The target was tRNA 2-thiouridine synthesizing protein C from Thalassotalea, and the binder was a nanobody, numbered sequentially along its chain.

Target sequence: MHKVKQVAILNAVAPLALHDSKDALDLALIFGTYEQQTAMFFQGDGVYQVMANQQPETLGIKNHLKTYAALPFYDVETFYVCEESLNKRQLEPNFTVPGAKVLNKTDFAQALTQYDLLFRF

Starting nanobody: QVQLVESGGGLVQAGGSLRLSCAASGRTSSINAMGWFRQAPGKERESVAAIDWDGDKTHYADSVKGRFTISRDNSKNTVYLQMNSLKPEDTAVYYCAALLAESRKVINGELYWGQGTQVTVSS

Predicted starting complex, target first:
Amino acid sequence: MHKVKQVAILNAVAPLALHDSKDALDLALIFGTYEQQTAMFFQGDGVYQVMANQQPETLGIKNHLKTYAALPFYDVETFYVCEESLNKRQLEPNFTVPGAKVLNKTDFAQALTQYDLLFRF
Amino acid sequence: QVQLVESGGGLVQAGGSLRLSCAASGRTSSINAMGWFRQAPGKERESVAAIDWDGDKTHYADSVKGRFTISRDNSKNTVYLQMNSLKPEDTAVYYCAALLAESRKVINGELYWGQGTQVTVSS
């Protein structure tokens, strides 16, 4: 019996910088979501990927998450955002994905330890 | 530290078939998944097909479902793409790619790429 793998996608770069990693993210999402549990984690400049309000770094790439492996991506229901990263950037926790959870530094790191495979983008 | 070498591309008439191969060498024990991508002139590179290294899961772009089959031979560290019922819109450079991972390690989300092989489908 195959074990269900727990996959974490750790997003740490701004949306425009993620363009070069798009194909790798697509491949990871394809295999991370089929019969597996996948969570998206956002820290550093990666927090801009999910901001609802238009910041200069998010302009023109709203719904950016929908452009990567759209079908497998919509199966992801767990989203964590690093509180420290928001505070450093003076961002309010207003996100494009409903139910995104803001975690302080310690809880964010602890949540990552629950996953079998970790990909950083 | 993975090298990928594609072969099998070429010129084929519409309705014909080609089989692409991609042999992996180097630190192949860390391969988590392999896939085929393609890029036509003036277009963004797109995913075509992918297979996990355990062989339980395959994925296909909608535009190739039913016509293309991805498979693998782990004894040769090789992945194949059988392309049937080829259409002129399948014309592109086809790239093999590998995603590496190890359990409980944070892995940079980047692919290792082959050099690409040209597939041209004439009408």

The site combined a helical face on the target, from Asp23 to Phe31, with its C-terminal strand, Leu117 to Phe121. The nanobody's CDR3 paired with that strand, while CDR1, CDR2 and framework residues covered the helix. Nothing here was measured: all structures and outcomes came from a predictive model. Each step was compared with the template, the best design up to that point.

## Step 1: K105R

Lys105 in CDR3 only grazed the target's Leu118. With arginine there, predicted affinity was much lower. No reliable pose emerged, and so slight an original contact did not explain the cost of keeping the charge while changing the side chain.

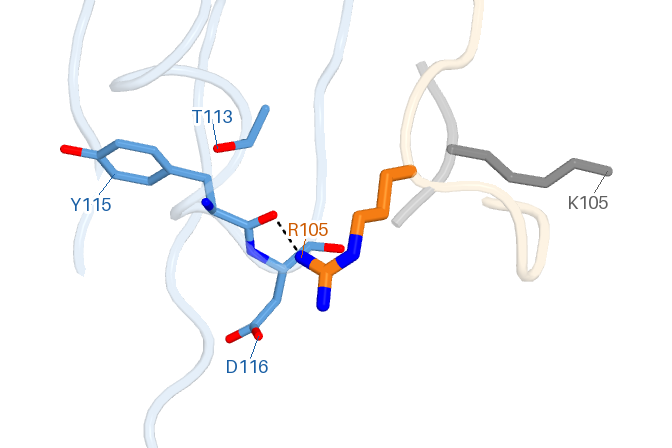
K105R near target Thr113, Tyr115 and Asp116, with the old side chain gray, the new one orange and target residues blue. The close-ups each come from a single predicted structure, whose polar contacts are dashed; a bond that most other predictions lack is treated as absent in the text.

## Step 2: D54F

Asp54 in CDR2 had no consistent contact with the target. The variant was a poorer predicted binder and could not be placed with confidence. An aromatic ring may have suited this probably exposed loop position less well than a carboxylate.

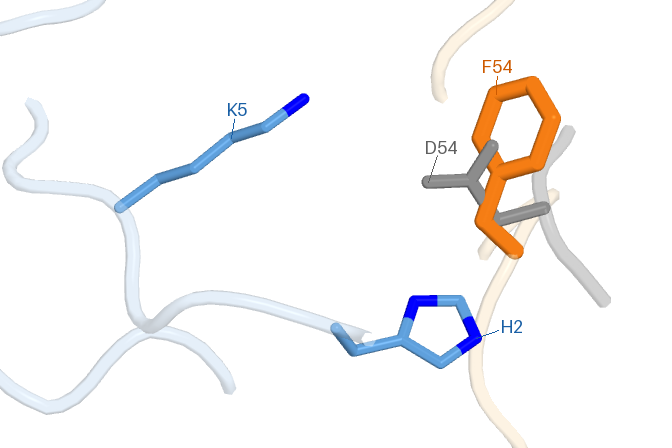
D54F near target His2 and Lys5.

## Step 3: S29F+L99V+V106I

Ser29 in CDR1 made no steady contact. In CDR3, Leu99 rested on target Leu27, Ala28 and Phe119, and Val106 on Leu118 and Arg120. Predicted affinity fell sharply, and the pose became uncertain. Shortening Leu99 might have loosened the hydrophobic packing, but its effect was not isolated.

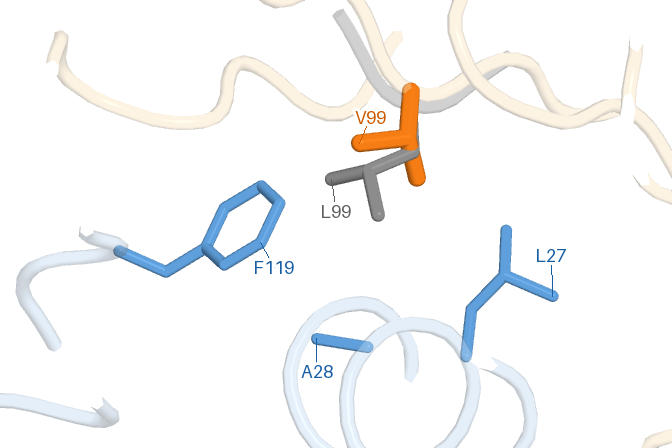
L99V, laid onto the template's pose, with target Leu27, Ala28 and Phe119.

## Step 4: N32Q+K57R+L111T

Asn32 in CDR1 brushed target Lys5 and Leu117. Lys57 in CDR2 lay against target Phe31 and Tyr34 and hydrogen-bonded to the Ile30 backbone, while Leu111 in CDR3 covered Asp23 and Ala24. This was a much poorer predicted binder, with no dependable pose. Threonine offered less nonpolar surface than leucine, one possible cause among three.

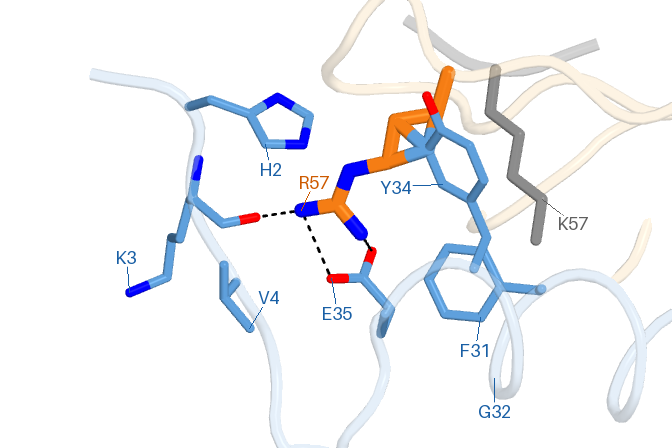
K57R with target Phe31, Tyr34 and Glu35.

## Step 5: N32Y

This replacement returned to Asn32, with its marginal contacts to target Lys5 and Leu117. Predicted affinity was higher, and the variant became the template. Tyr32 packed against target Ala28, Phe31, Leu117 and Phe119 and hydrogen-bonded to the backbone of Ala28 and Gly32. The ring probably filled a hydrophobic space between helix and strand that asparagine had left open.

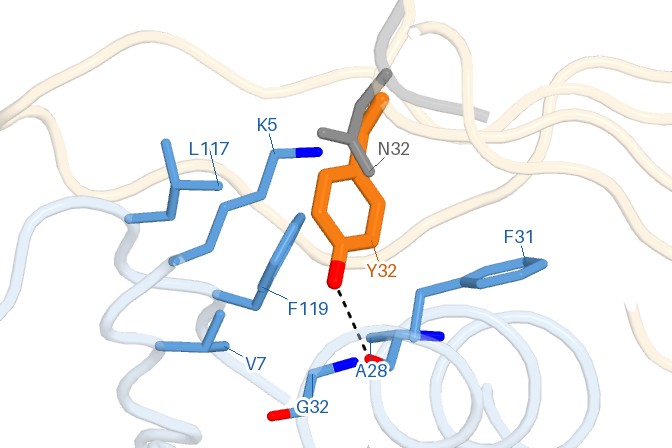
N32Y with target Ala28, Phe31, Gly32, Leu117 and Phe119.

## Step 6: D52K+A101P+G109D

Asp52 in CDR2 touched target Phe31. In CDR3, Ala101 sat against target Leu117 and Phe119, and Gly109 made a backbone hydrogen bond with Arg120. The result was a far poorer predicted binder that lacked a credible pose. Introducing proline and removing glycine both restrict a backbone, so either might have distorted CDR3, though Lys52 could also have contributed.

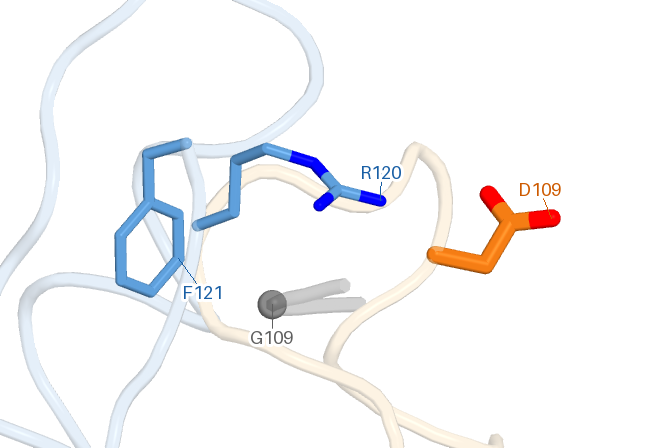
G109D, laid onto the template's pose, with target Arg120 and Phe121.

## Step 7: I51M+L111V

Ile51 in CDR2 scarcely reached target Phe31, and Leu111 lay on Asp23 and Ala24. Predicted affinity was lower. Met51 and Val111 kept the same partners, so the contacts gave no clear explanation; the shorter valine may have fitted less snugly.

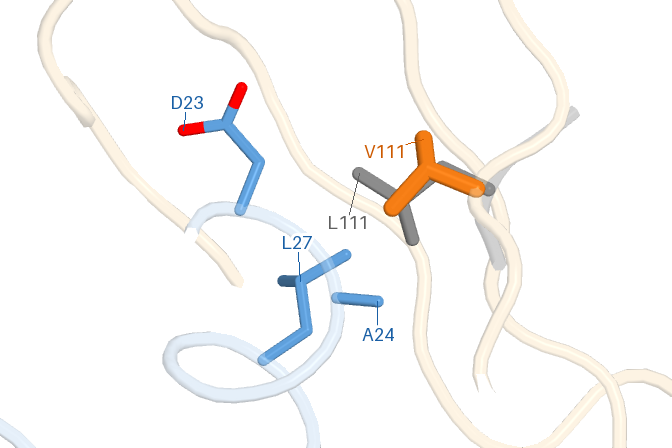
L111V with target Asp23, Ala24 and Leu27.

## Step 8: E102P+R104P+V106I

In CDR3, Glu102 skimmed target Asp116 and Leu117, Arg104 hydrogen-bonded to the backbone of Thr113 and Asp116, and Val106 packed against Leu118 and Arg120. The variant was a poorer predicted binder. Pro102 only grazed target Arg120, Pro104 lost both hydrogen bonds and merely brushed Leu117, and Ile106 retained just Arg120. Proline has neither a backbone NH nor a polar side chain, which plausibly weakened this end of the pairing.

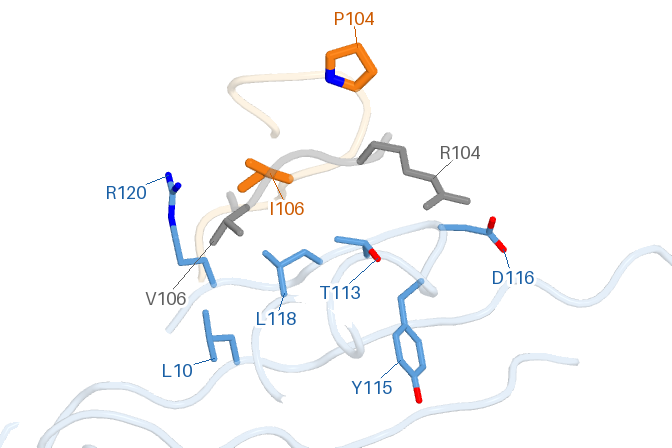
V106I and R104P with target Thr113, Asp116, Leu118 and Arg120.

## Step 9: V106E+L111F

Val106 faced target Leu118 and Arg120, and Leu111 faced Asp23 and Ala24. Predicted affinity was much lower. Phe111 kept its partners, but Glu106 found no steady contact, even with the target's arginine nearby. Binder Ile107 gained packing on Leu118, yet its backbone hydrogen bonds to Leu118 and Arg120 disappeared, as did the one from binder Gly109. Losing the nonpolar side chain at 106 may have unzipped the strands, although the bulkier Phe111 could have shared the blame.

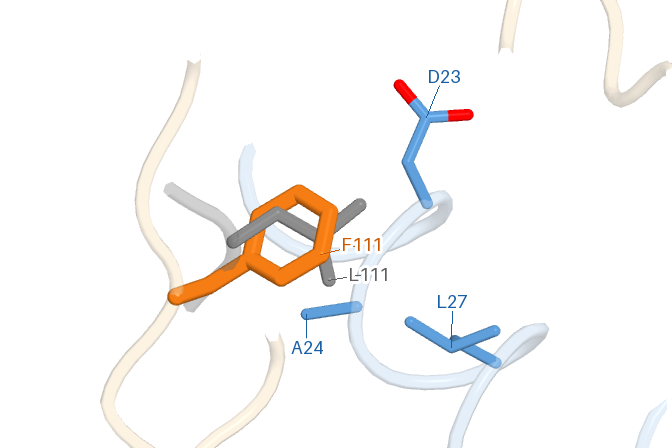
L111F with target Asp23, Ala24 and Leu27.

## Step 10: D52N+K105R+V106I

Asp52 lay against target Phe31, Lys105 grazed Leu118, and Val106 covered Leu118 and Arg120. Together the replacements gave a better predicted binder, which became the template. All three new residues kept their predecessors' partners. A neutral amide may have suited Phe31 better than a charge, and isoleucine added nonpolar surface, but neither was tested alone. K105R had been very costly by itself in the starting design, so its effect apparently depended on the surrounding sequence.

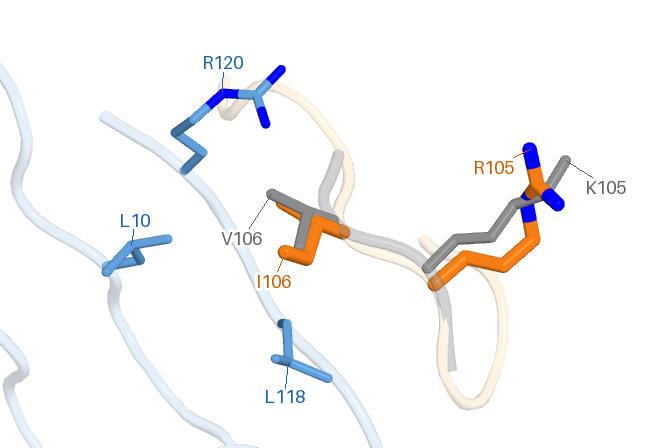
V106I and K105R with target Leu10, Leu118 and Arg120.

## Step 11: L99E+R105W

Leu99 contacted target Leu27, Ala28 and Phe119, whereas Arg105 made only glancing contact with Leu118. Predicted affinity dropped steeply, and no trustworthy pose remained. Burying a carboxylate among hydrophobic side chains was a likely penalty, though the tryptophan's part was unknown.

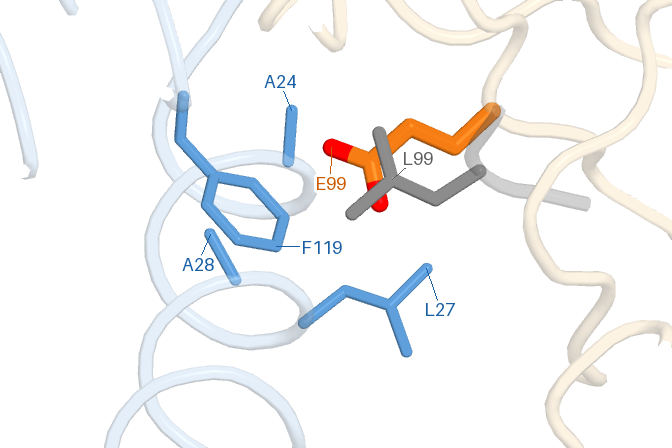
L99E with target Ala24, Leu27, Ala28 and Phe119.

## Step 12: S103D

Ser103 in CDR3 lightly touched target Asp116 and Leu117. The aspartate variant was a much poorer predicted binder. Asp103 made no steady contact, perhaps repelled by target Asp116, and the pose shifted. Binder Glu102 gained a salt bridge to Arg120, and Arg105 bonded to the backbone of Tyr115 and Leu118. Meanwhile binder Tyr32 lost its bond to Gly32, and Leu99 left Ala28 and Phe119.

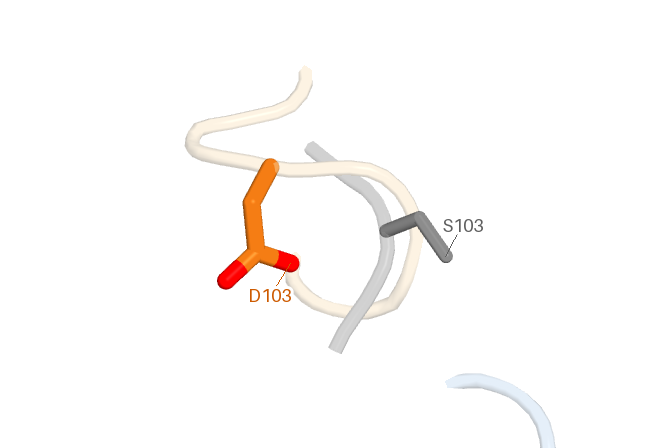
S103D, with the template laid onto the new pose and no target residue close enough to draw.

## Step 13: L99I+R104K+L111I

Leu99 packed against target Leu27, Ala28 and Phe119, Arg104 held Asp116 by a backbone hydrogen bond and a salt bridge, and Leu111 covered Asp23 and Ala24. Predicted affinity was far lower. Ile99 exchanged Ala28 for Ala24, Lys104 kept both bonds and packed on Asp116, Ile111 kept its partners, and framework Trp113 gained contact with Asp23. These small differences did not explain the loss, though β-branched side chains may have fitted poorly at 99 or 111.

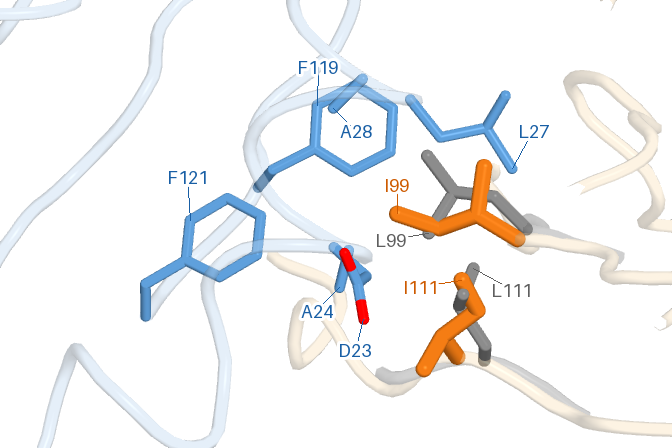
L99I and L111I with target Asp23, Ala24, Leu27, Ala28 and Phe119.

## Step 14: K57I+E110K

Lys57 lay across target Phe31 and Tyr34 and now formed a salt bridge with Glu35; Glu110 in CDR3 just reached Ala24. This variant was a better predicted binder and became the template. Ile57 kept the aromatic contacts without the salt bridge, and Lys110 had no steady partner.

The pose shifted: binder Glu102 paired with Arg120, and Arg105 bonded to the backbone of Leu112 and Tyr115, while binder Tyr32 lost its Gly32 bond and Leu99 left Ala28 and Phe119. Much the same shift had accompanied the loss in step 12, so it could not alone explain the gain. Nonpolar packing at 57 may have helped, as may removing a negative charge near the target's acidic helix.

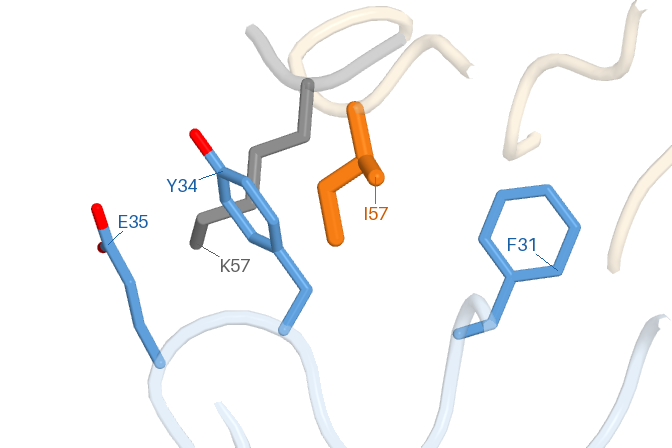
K57I with target Phe31, Tyr34 and Glu35.

## Step 15: I51V+N52I+I57A

In CDR2, Ile51 grazed target Phe31, Asn52 packed against it, and Ile57 touched both Phe31 and Tyr34. Predicted affinity was essentially unchanged, and the template stayed. The new residues kept those partners, although binder Tyr32 lost contact with Phe31. Either this region was tolerant, or added bulk at 52 offset the trimming at 57.

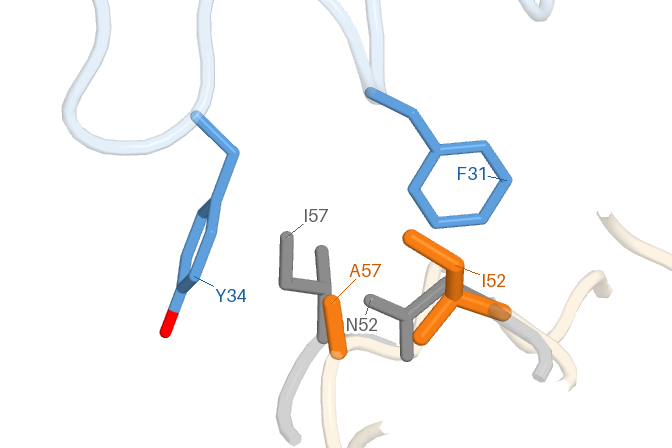
I57A and N52I with target Phe31 and Tyr34.

## What the target wanted

The best design came from step 14 and carried N32Y+D52N+K57I+K105R+V106I+E110K. It was a much better predicted binder than the starting nanobody, with an interface modelled at moderate confidence.

Final nanobody: QVQLVESGGGLVQAGGSLRLSCAASGRTSSIYAMGWFRQAPGKERESVAAINWDGDITHYADSVKGRFTISRDNSKNTVYLQMNSLKPEDTAVYYCAALLAESRRIINGKLYWGQGTQVTVSS

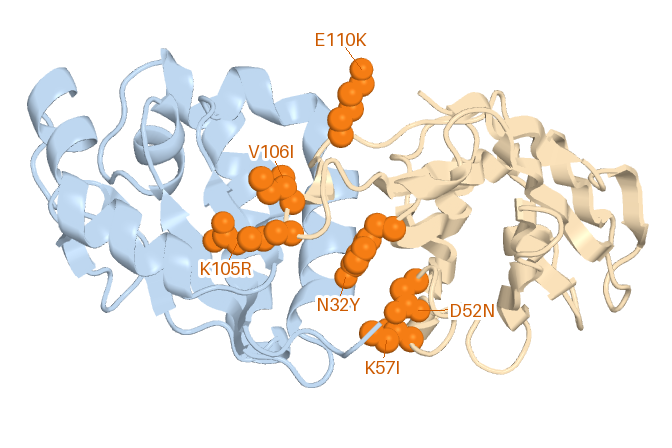
The final complex, with the target pale blue, the binder pale orange and side chains that differ from the start as orange spheres.

The predictions favored a CDR3 paired with the target's strand, through backbone hydrogen bonds from binder Arg105, Ile107 and Gly109 to Leu118 and Arg120. A branched nonpolar residue at binder position 106 lay over those two side chains, and binder Glu102 added a salt bridge to Arg120.

Between strand and helix they favored tyrosine at binder position 32, against target Phe31, Leu117 and Phe119, the only gain traced to a single replacement. Uncharged residues at binder positions 52 and 57 suited Phe31. Binder Leu99 covered target Leu27, and Leu111 covered Asp23 and Ala24, with framework Arg45 pairing with Asp23. Every variant that changed either leucine had lower predicted affinity, although each carried other replacements too.

The predictions argued against aspartate at binder position 103 and phenylalanine at 54. Less directly, they disfavored prolines in CDR3 and acidic side chains at 99, 106 or 109, where the binder relied on hydrophobic packing or backbone pairing.